# Designing a Nanobody Against a Bacterial DRTGG Domain

How can a binder cover a patch of nonpolar side chains while also satisfying the charges and exposed backbone around it? This site on a bacterial DRTGG domain-containing protein poses that problem: its mostly helical surface sets leucine, isoleucine, methionine and phenylalanine beside arginines and other polar residues.

Target sequence: MTLLEVQKTLQAELLTLNVDLSRDVSSACASDLMSDVLAFHSPNTLILTGLTNQQTIRTVEIADAVGVVFVRGKRPENEIIEFALKKQIPLMTTNYCMYDASGLLYAKGLSGVTEQVRNFHKRND

Starting nanobody (VHH): QVQLQESGGGLVQAGGSLRLSCAASGIINSDNVYAWYRQTPGKQRERIAIIYILGQTYYVDSVKGRFTISRDDAKNTMYLQMNSLIPEDTAVYYCNLIEVGDHSLDDFWGRGTQVTVSS

Predicted starting complex, target first:
């Protein structure tokens, strides 16, 4: 599915204007832990989070994520939105909570990232 | 306070190989991301390889298939194996360590090591 289809599915407000919403989304990661987001890399991963600080945007850059959906109507400060726009990182906000947002996208066929959790447990044990 | 020390740079003929090392001291947390960057004069520093917390790797197209990033967590050391080197690989190479907390990131950088590939 595309970022535009994500926006429609989640009734999301686009925060970073003039970004390309035609990009493909192949998987999603829903977490408020930066270590979950940075556990692995998958092409065209969408991040769902309630975290809105500058370090969240840095995390998105390191992960090479396709975009971010903030849940529960959360939105970052304008300076953070401007920084993300300069980096061409699509930011959206939805009124859905994380579980409902994830469920709506999963019902549309957007899978998660289950294989990497197994590898993380091997390293951490 | 994390300290990074690169080694293994130098002069090599085209077609040759080098192995860069980046030794880290003072690491407190176990969730770390390592990356290699390079910079040529007059250009911005570019990330060429990264290894994520669970060991998955990613490379830019210009080095894919020739370079291999790896890590040894017991020694707190990251490596970059560079094969089939070409003159365009000539740059200063920087190691980057990111300590990942639940809600925080701490970026650390090495001082850089010169790699020169002669034709």
């Amino acid at each position: 599915m595309t970022l535009l289809e994500v926006q429609k599915t989640l009734q999301a407000e686009l925060l970073t204007l003039n970004v390309d919403l035609s990009r493909d989304v192949s998987s999603a990661c829903a977490s408020d832990l930066m270590s979950d987001v940075l556990a692995f890399h998958s092409p065209n991963t969408l991040i769902l989070t309630g975290l809105t600080n500058q370090q969240t945007i840095r995390t998105v850059e390191i992960a090479d994520a396709v975009g971010v959906v903030f849940v529960r109507g959360k939105r970052p400060e304008n300076e953070i939105i401007e920084f993300a726009l300069k980096k061409q990182i699509p930011l959206m906000t939805t009124n859905y909570c994380m579980y409902d947002a994830s469920g709506l996208l999963y019902a549309k066929g957007l899978s998660g990232v289950t294989e990497q959790v197994r590898n993380f447990h091997k390293r951490n044990d | 306070q994390v300290q990074l020390q690169e080694s293994g740079g130098g002069l090599v003929q085209a077609g040759g190989s080098l192995r860069l090392s980046c030794a880290a001291s003072g690491i407190i947390n176990s969730d770390n991301v390592y990356a290699w960057y390079r910079q040529t004069p007059g250009k911005q520093r570019e990330r060429i390889a990264i290894i994520y917390i669970l060991g998955q790797t990613y490379y830019v197209d210009s080095v894919k298939g020739r370079f291999t990033i790896s890590r040894d967590d017991a020694k707190n050391t990251m490596y970059l194996q560079m094969n089939s080197l070409i003159p365009e690989d000539t740059a200063v190479y920087y190691c980057n360590l990111i300590e990942v907390g639940d809600h925080s990131l701490d970026d650390f950088w090495g001082r850089g090591t010169q790699v020169t590939v002669s034709s």

Residues are numbered sequentially along each chain, not by an antibody scheme. All structures and outcomes here are computed, and no experiment supports the statements about binding. Each variant is made from, and compared with, the current lead, which is initially the starting nanobody.

## 1. H103Y

The binder's His103, in CDR3, hydrogen bonds to the backbone of target Asp32. What does H103Y do?

Prediction: Predicted binding is essentially unchanged, and the lead stays. Tyr103 gives up the hydrogen bond and rests against target Leu33 and Leu51, while binder Leu54 gains a backbone hydrogen bond to target His121. The polar contact lost and the contacts gained may roughly cancel.

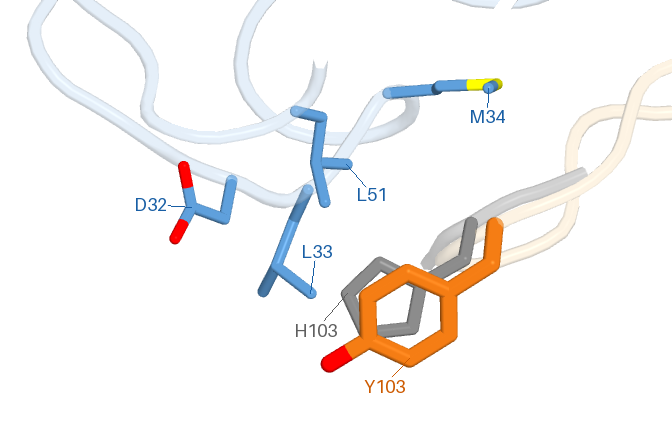
H103Y near target Asp32, Leu33, Met34 and Leu51, with the old side chain gray, the new one orange and target residues blue. Each close-up shows one of several predicted models, with close polar atoms joined by dashes; the text follows the consensus of the predictions, so the two can differ.

## 2. Y52H

In CDR2, binder Tyr52 lies against target Leu38, Phe40, His41, Ile62 and Ala63, and hydrogen bonds to the Ile62 backbone. How does Y52H compare?

Prediction: The variant is far inferior by the score and is dropped. No reliable bound arrangement emerges, so there are no new contacts to interpret. Histidine is shorter and more polar than tyrosine, and probably cannot supply the same combination of packing and reach.

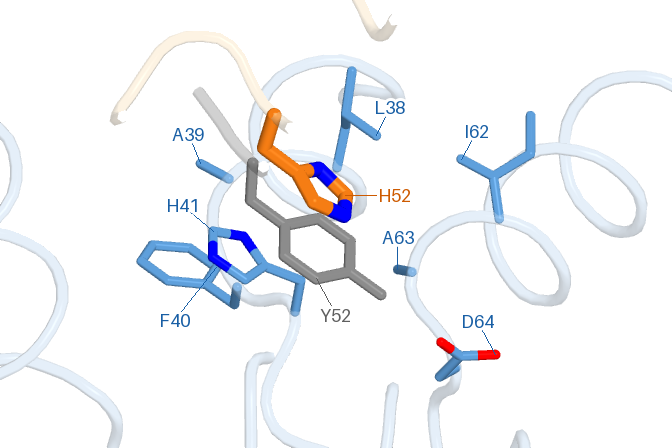
Y52H with target Leu38, Phe40, His41, Ile62 and Ala63.

## 3. L54F

Binder Leu54, also in CDR2, touches target Ala39 and Phe120 and forms a backbone-to-backbone hydrogen bond with Ala39. What follows from L54F?

Prediction: Predicted affinity falls, so leucine stays. Phe54 contacts target Ala39, Phe40, Phe120 and Arg123, and its backbone bonds to Arg123. However, the bond to Ala39 disappears, as does the backbone pairing of binder Ile53 with target Leu38. The bulkier ring may shift the loop without adding enough in return.

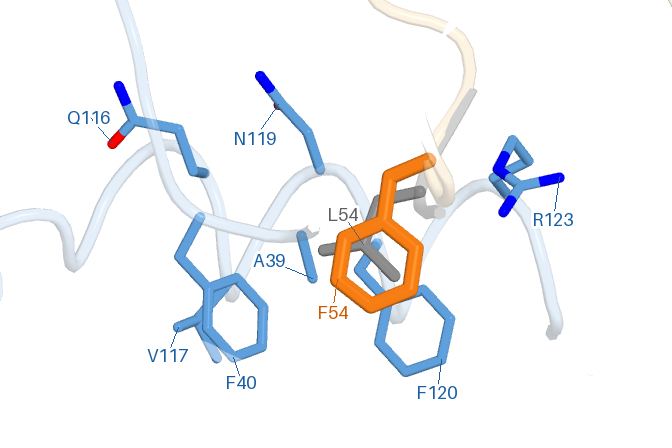
L54F beside target Ala39, Phe40, Phe120 and Arg123.

## 4. L105W

Binder Leu105, in CDR3, sits against target Met34, Arg58 and Thr59. What happens with L105W?

Prediction: Predicted binding is improved, and this variant becomes the current lead. Trp105 keeps those partners, extends to target Leu38, Gln55 and Ile62, and hydrogen bonds to Thr59 and, through its backbone, to Gln55. Binder Arg47 also gains a bond to the target's Glu61 backbone. The indole offers a broad nonpolar face and a hydrogen bond donor, which probably suits this mixed surface well enough to outweigh contacts lost by binder Val33 and Ile53.

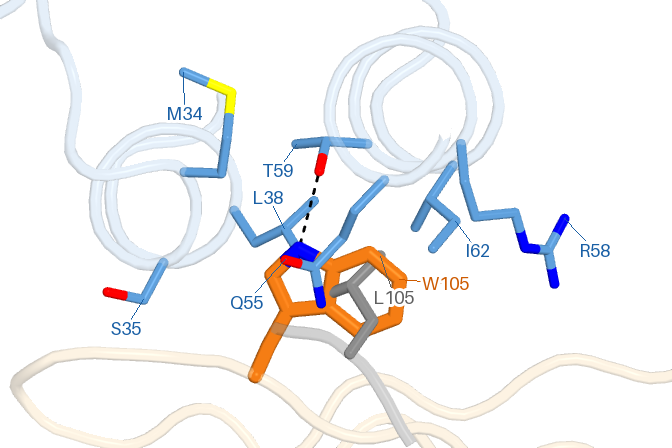
L105W among target Met34, Leu38, Gln55, Arg58, Thr59 and Ile62.

## 5. S104D

The neighboring binder residue, Ser104, only grazes target Ser35. How does S104D fare?

Prediction: The score hardly moves, and the lead is retained. Asp104 is just as peripheral, although binder Asp102 gains a backbone hydrogen bond to Ser35. The new charge probably remains in water, where it neither costs nor contributes much.

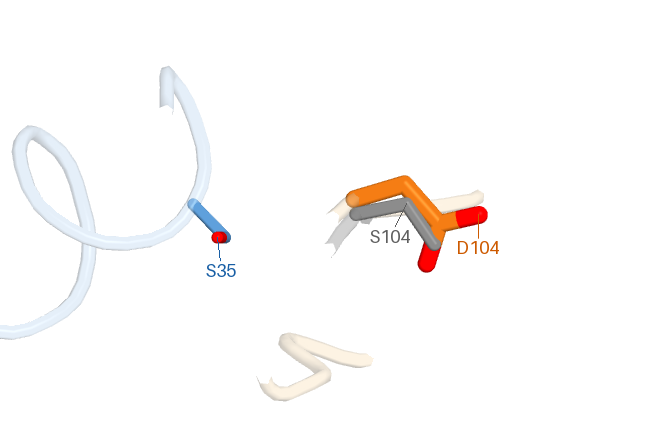
S104D near target Ser35.

## 6. D31N

In CDR1, binder Asp31 touches target Phe120 and forms a salt bridge with Arg123. What is the effect of D31N?

Prediction: Predicted affinity holds steady, leaving the lead in place. Asn31 still touches Phe120 and hydrogen bonds to target Arg123 and Asn124. The backbones of binder Ser30 and Ile53 also engage Arg123. These bonds may offset the missing salt bridge, the approach of binder Arg71's like charge to Arg123, and the loss of binder Trp105's bond to target Gln55.

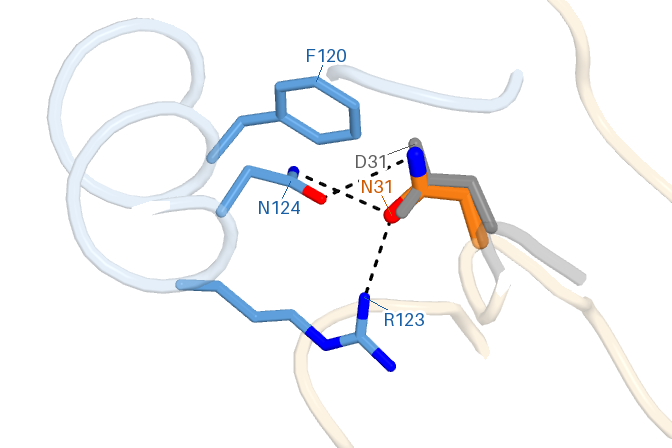
D31N with target Phe120, Arg123 and Asn124.

## 7. G101S

Binder Gly101, in CDR3, uses its backbone to hydrogen bond to target Ser35. What does G101S change?

Prediction: Predicted binding is unchanged, and the mutation is not kept. Ser101 makes the same backbone bond and adds no contact, suggesting that the loop tolerates a small side chain here without using it.

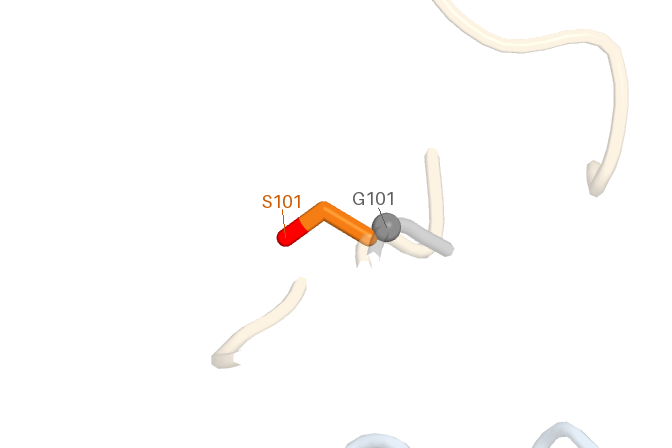
G101S, with no target residue close enough to be drawn.

## 8. D31N, H103Y and S104D

In the current lead, binder Asp31 touches target Phe120 and pairs with Arg123, His103 brushes target Leu33 and Ser35, and Ser104 brushes Ser35. What happens when D31N, H103Y and S104D are combined?

Prediction: The combination is superior by the score, and all three mutations enter the lead. Asn31 repeats its earlier contacts, again with binder Ser30, Ile53 and Arg71 near target Arg123. Tyr103 remains marginal, while Asp104 now hydrogen bonds to target Gln55. Each mutation made little difference alone, so none can take the credit; small effects may be adding up.

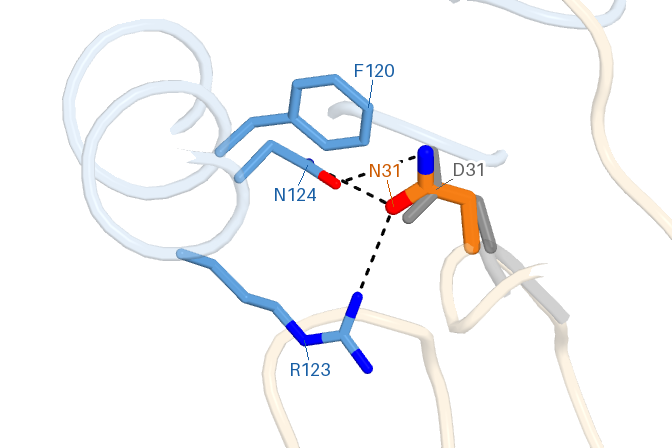
D31N, one of the three mutations, with target Phe120, Arg123 and Asn124.

## 9. I28L

Binder Ile28, in CDR1, has no consistent contact with the target. Does I28L matter?

Prediction: The two designs score about alike, so isoleucine remains. Leu28 also has no lasting partner, and binder Asn31 loses its bond to target Asn124. Exchanging similar nonpolar side chains outside the interface probably disturbs little.

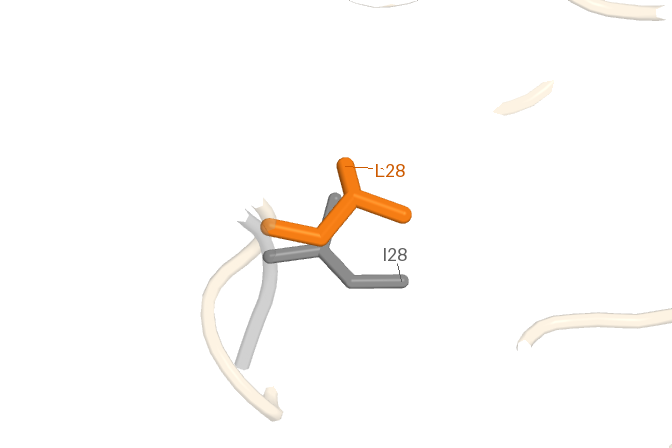
I28L, with no target residue near enough to appear.

## 10. Y103G

Binder Tyr103 makes only glancing contact with target Leu33 and Ser35. How does Y103G affect the design?

Prediction: Predicted affinity falls sharply, and tyrosine is retained. Gly103 makes no persistent contact, and hydrogen bonds vanish between binder Asp102 and target Ser35 and between binder Gln56 and target His41. Since histidine and tyrosine both serve here, glycine's flexibility may be the problem: a looser CDR3 would cost more to order on binding.

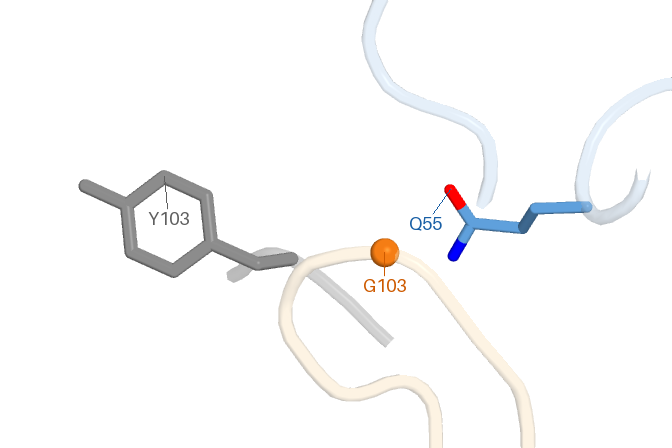
Y103G near target Gln55, with the old binder laid onto the new pose.

## 11. Y52H

Binder Tyr52 now rests on target His41 and Ala63 and hydrogen bonds to the backbones of Ile62 and Ala63. What does Y52H do in this setting?

Prediction: Predicted binding is greatly reduced, and the lead stands. His52 touches His41 and Ile62 but makes neither hydrogen bond, plausibly because it is too short. Binder Gln56 loses target His41, and binder Leu54 loses target Gln116. A new salt bridge from binder Arg47 to target Asp64 does not make up the difference.

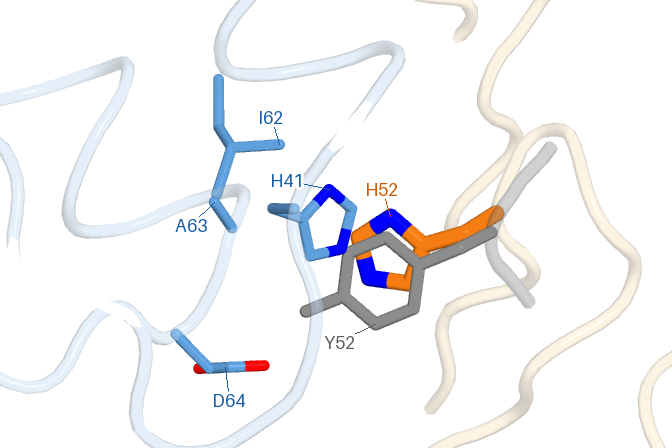
Y52H beside target His41, Ile62, Ala63 and Asp64.

## 12. W105L

Binder Trp105 covers target Met34, Leu38, Gln55, Arg58 and Ile62, with hydrogen bonds to Gln55 and Thr59. What comes of the reversal W105L?

Prediction: By the score, this variant is much inferior, so tryptophan stays. Leu105 still meets Gln55, Arg58 and Thr59 but loses Met34, Leu38, Ile62 and the Thr59 hydrogen bond. Contacts rearrange elsewhere too, with binder Ser30 and Asn31 releasing target Arg123. The large ring appears to anchor the whole pose.

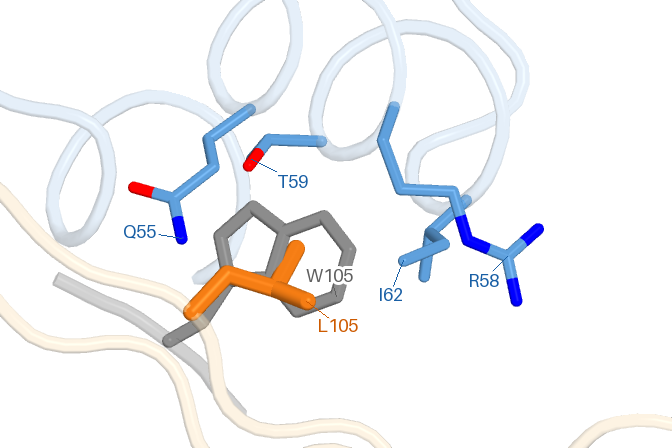
W105L with target Gln55, Arg58, Thr59 and Ile62, the old binder laid onto the new pose.

## 13. D102P

The backbone of binder Asp102, in CDR3, hydrogen bonds to target Ser35. What is the result of D102P?

Prediction: Predicted binding is reduced, and proline is not adopted. Pro102 keeps the Ser35 bond, but binder Trp105 loses its backbone bond to target Gln55. That bond also disappears with D31N alone at no evident cost, so it is an incomplete explanation. Proline may restrict the loop to a less suitable shape.

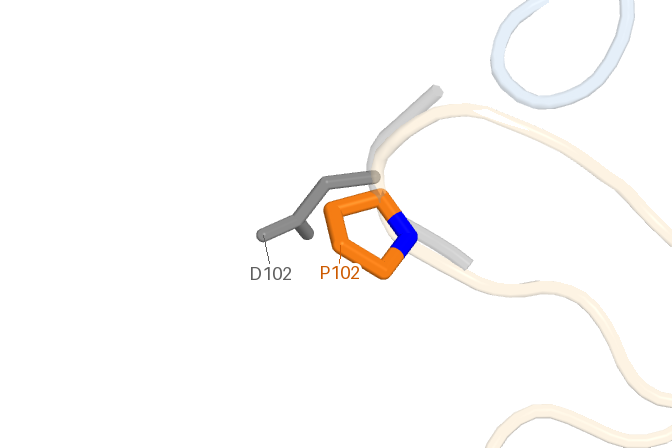
D102P, with no target residue within drawing range.

## 14. N32I

Binder Asn32, in CDR1, has no lasting contact with the target. What does N32I bring?

Prediction: Predicted affinity rises, and Ile32 joins the lead. It has no steady target partner either, and binder Asn31 loses its bond to target Asn124, so the contacts do not explain the gain. Better packing within the nanobody is one possibility.

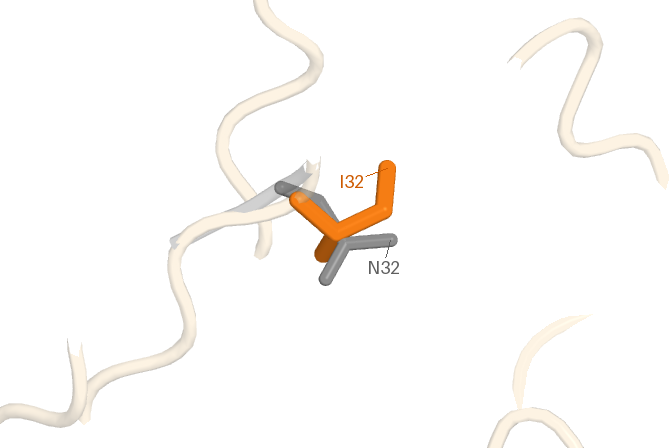
N32I, with no target residue close enough to be shown.

## 15. Y52R

Binder Tyr52 lies against target His41 and Ala63 and bonds to the Ile62 backbone, with target Asp64 nearby. How does Y52R perform?

Prediction: There is a large fall in predicted affinity, and the lead is kept. Yet Arg52 preserves those contacts, adds hydrogen bonds to His41 and the Ala63 backbone, and forms a salt bridge with Asp64, as does binder Arg47. Binder Ile53, Leu54 and Gln56 lose contacts. The contacts alone do not account for so large a drop; a flexible, charged chain may be costly to immobilize and strip of water.

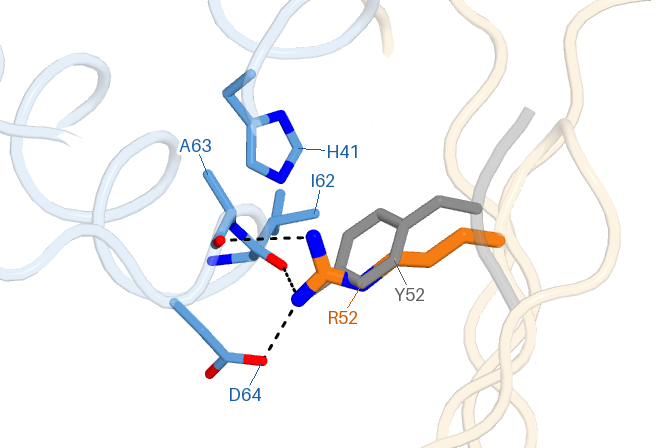
Y52R among target His41, Ile62, Ala63 and Asp64.

## 16. D107E

Binder Asp107, in CDR3, forms a salt bridge with target Arg58. What difference does D107E make?

Prediction: This variant is superior by the score and takes over as the lead. Glu107 keeps the bridge, binder framework residue Tyr37 gains a hydrogen bond to Arg58, and binder Trp105 packs against target Thr59. The extra methylene may allow a better arrangement around the arginine. Binder Ile53, Leu54 and Gln56 lose the same contacts as with Y52R, so those losses need not lower the score.

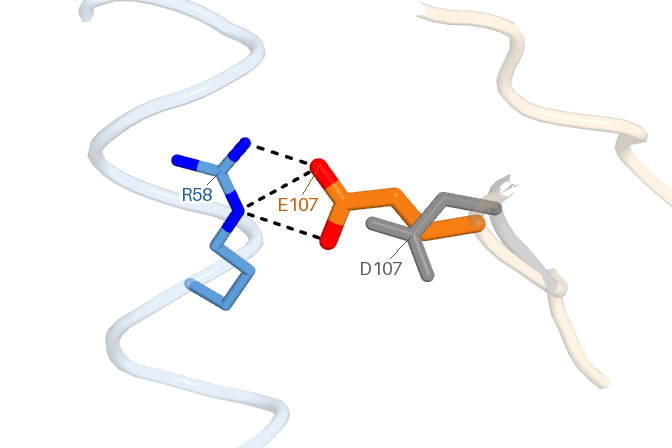
D107E with target Arg58.

## 17. Y52N

Binder Tyr52 retains its packing against target His41 and Ala63 and its bond to the Ile62 backbone. Where does Y52N leave the design?

Prediction: Predicted binding is strongly reduced, and the mutation is discarded. Asn52 touches only His41. Binder Ile53 and Tyr58 pick up contacts, but binder Ser30 and Asp73 lose their links to target Arg123. Asparagine probably lacks both tyrosine's surface and its reach.

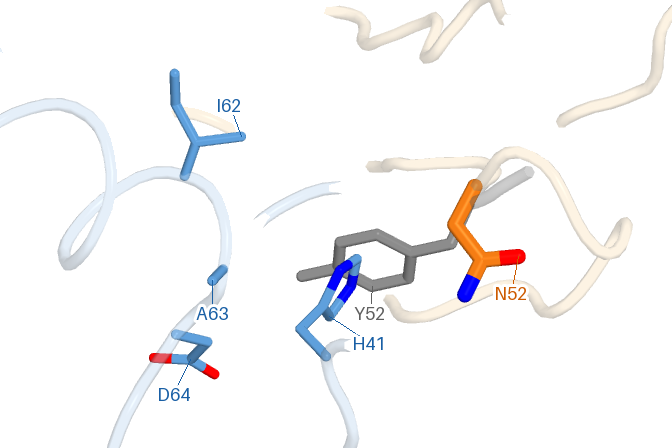
Y52N near target His41, Ile62, Ala63 and Asp64.

## The resulting nanobody

The best design is variant 16, which carries D31N, N32I, H103Y, S104D, L105W and D107E. It is far superior to the starting nanobody by the score, and its interface is predicted with confidence.

Final sequence: QVQLQESGGGLVQAGGSLRLSCAASGIINSNIVYAWYRQTPGKQRERIAIIYILGQTYYVDSVKGRFTISRDDAKNTMYLQMNSLIPEDTAVYYCNLIEVGDYDWDEFWGRGTQVTVSS

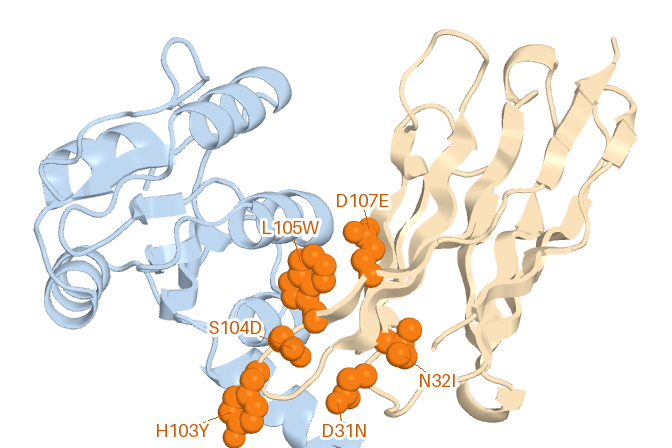
The whole final complex, with the target pale blue, the binder pale orange and the side chains that differ from the start as orange spheres.

## What this target wants from a binder

The predictions favor two aromatic anchors on the binder. Tryptophan at 105 spans target Met34, Leu38 and Ile62 while hydrogen bonding to Thr59. Tyrosine at 52 packs against target His41 and Ala63 and reaches the Ile62 backbone. Both combine a broad ring with a polar group.

Around these anchors, the modelled interface engages two target arginines. Arg58 pairs with an acid at binder position 107, preferably glutamate, assisted by Tyr37. Arg123 is met by binder Ser30, Asn31, Ile53 and Asp73, while binder Leu54 covers target Phe120. The predictions also favor Asn31, Tyr103 and Asp104 as a set, and isoleucine at 32 for reasons the contacts leave open.

The choices to avoid, by the same predictions, are histidine, arginine or asparagine at binder position 52, leucine at 105, phenylalanine at 54, proline at 102 and glycine at 103.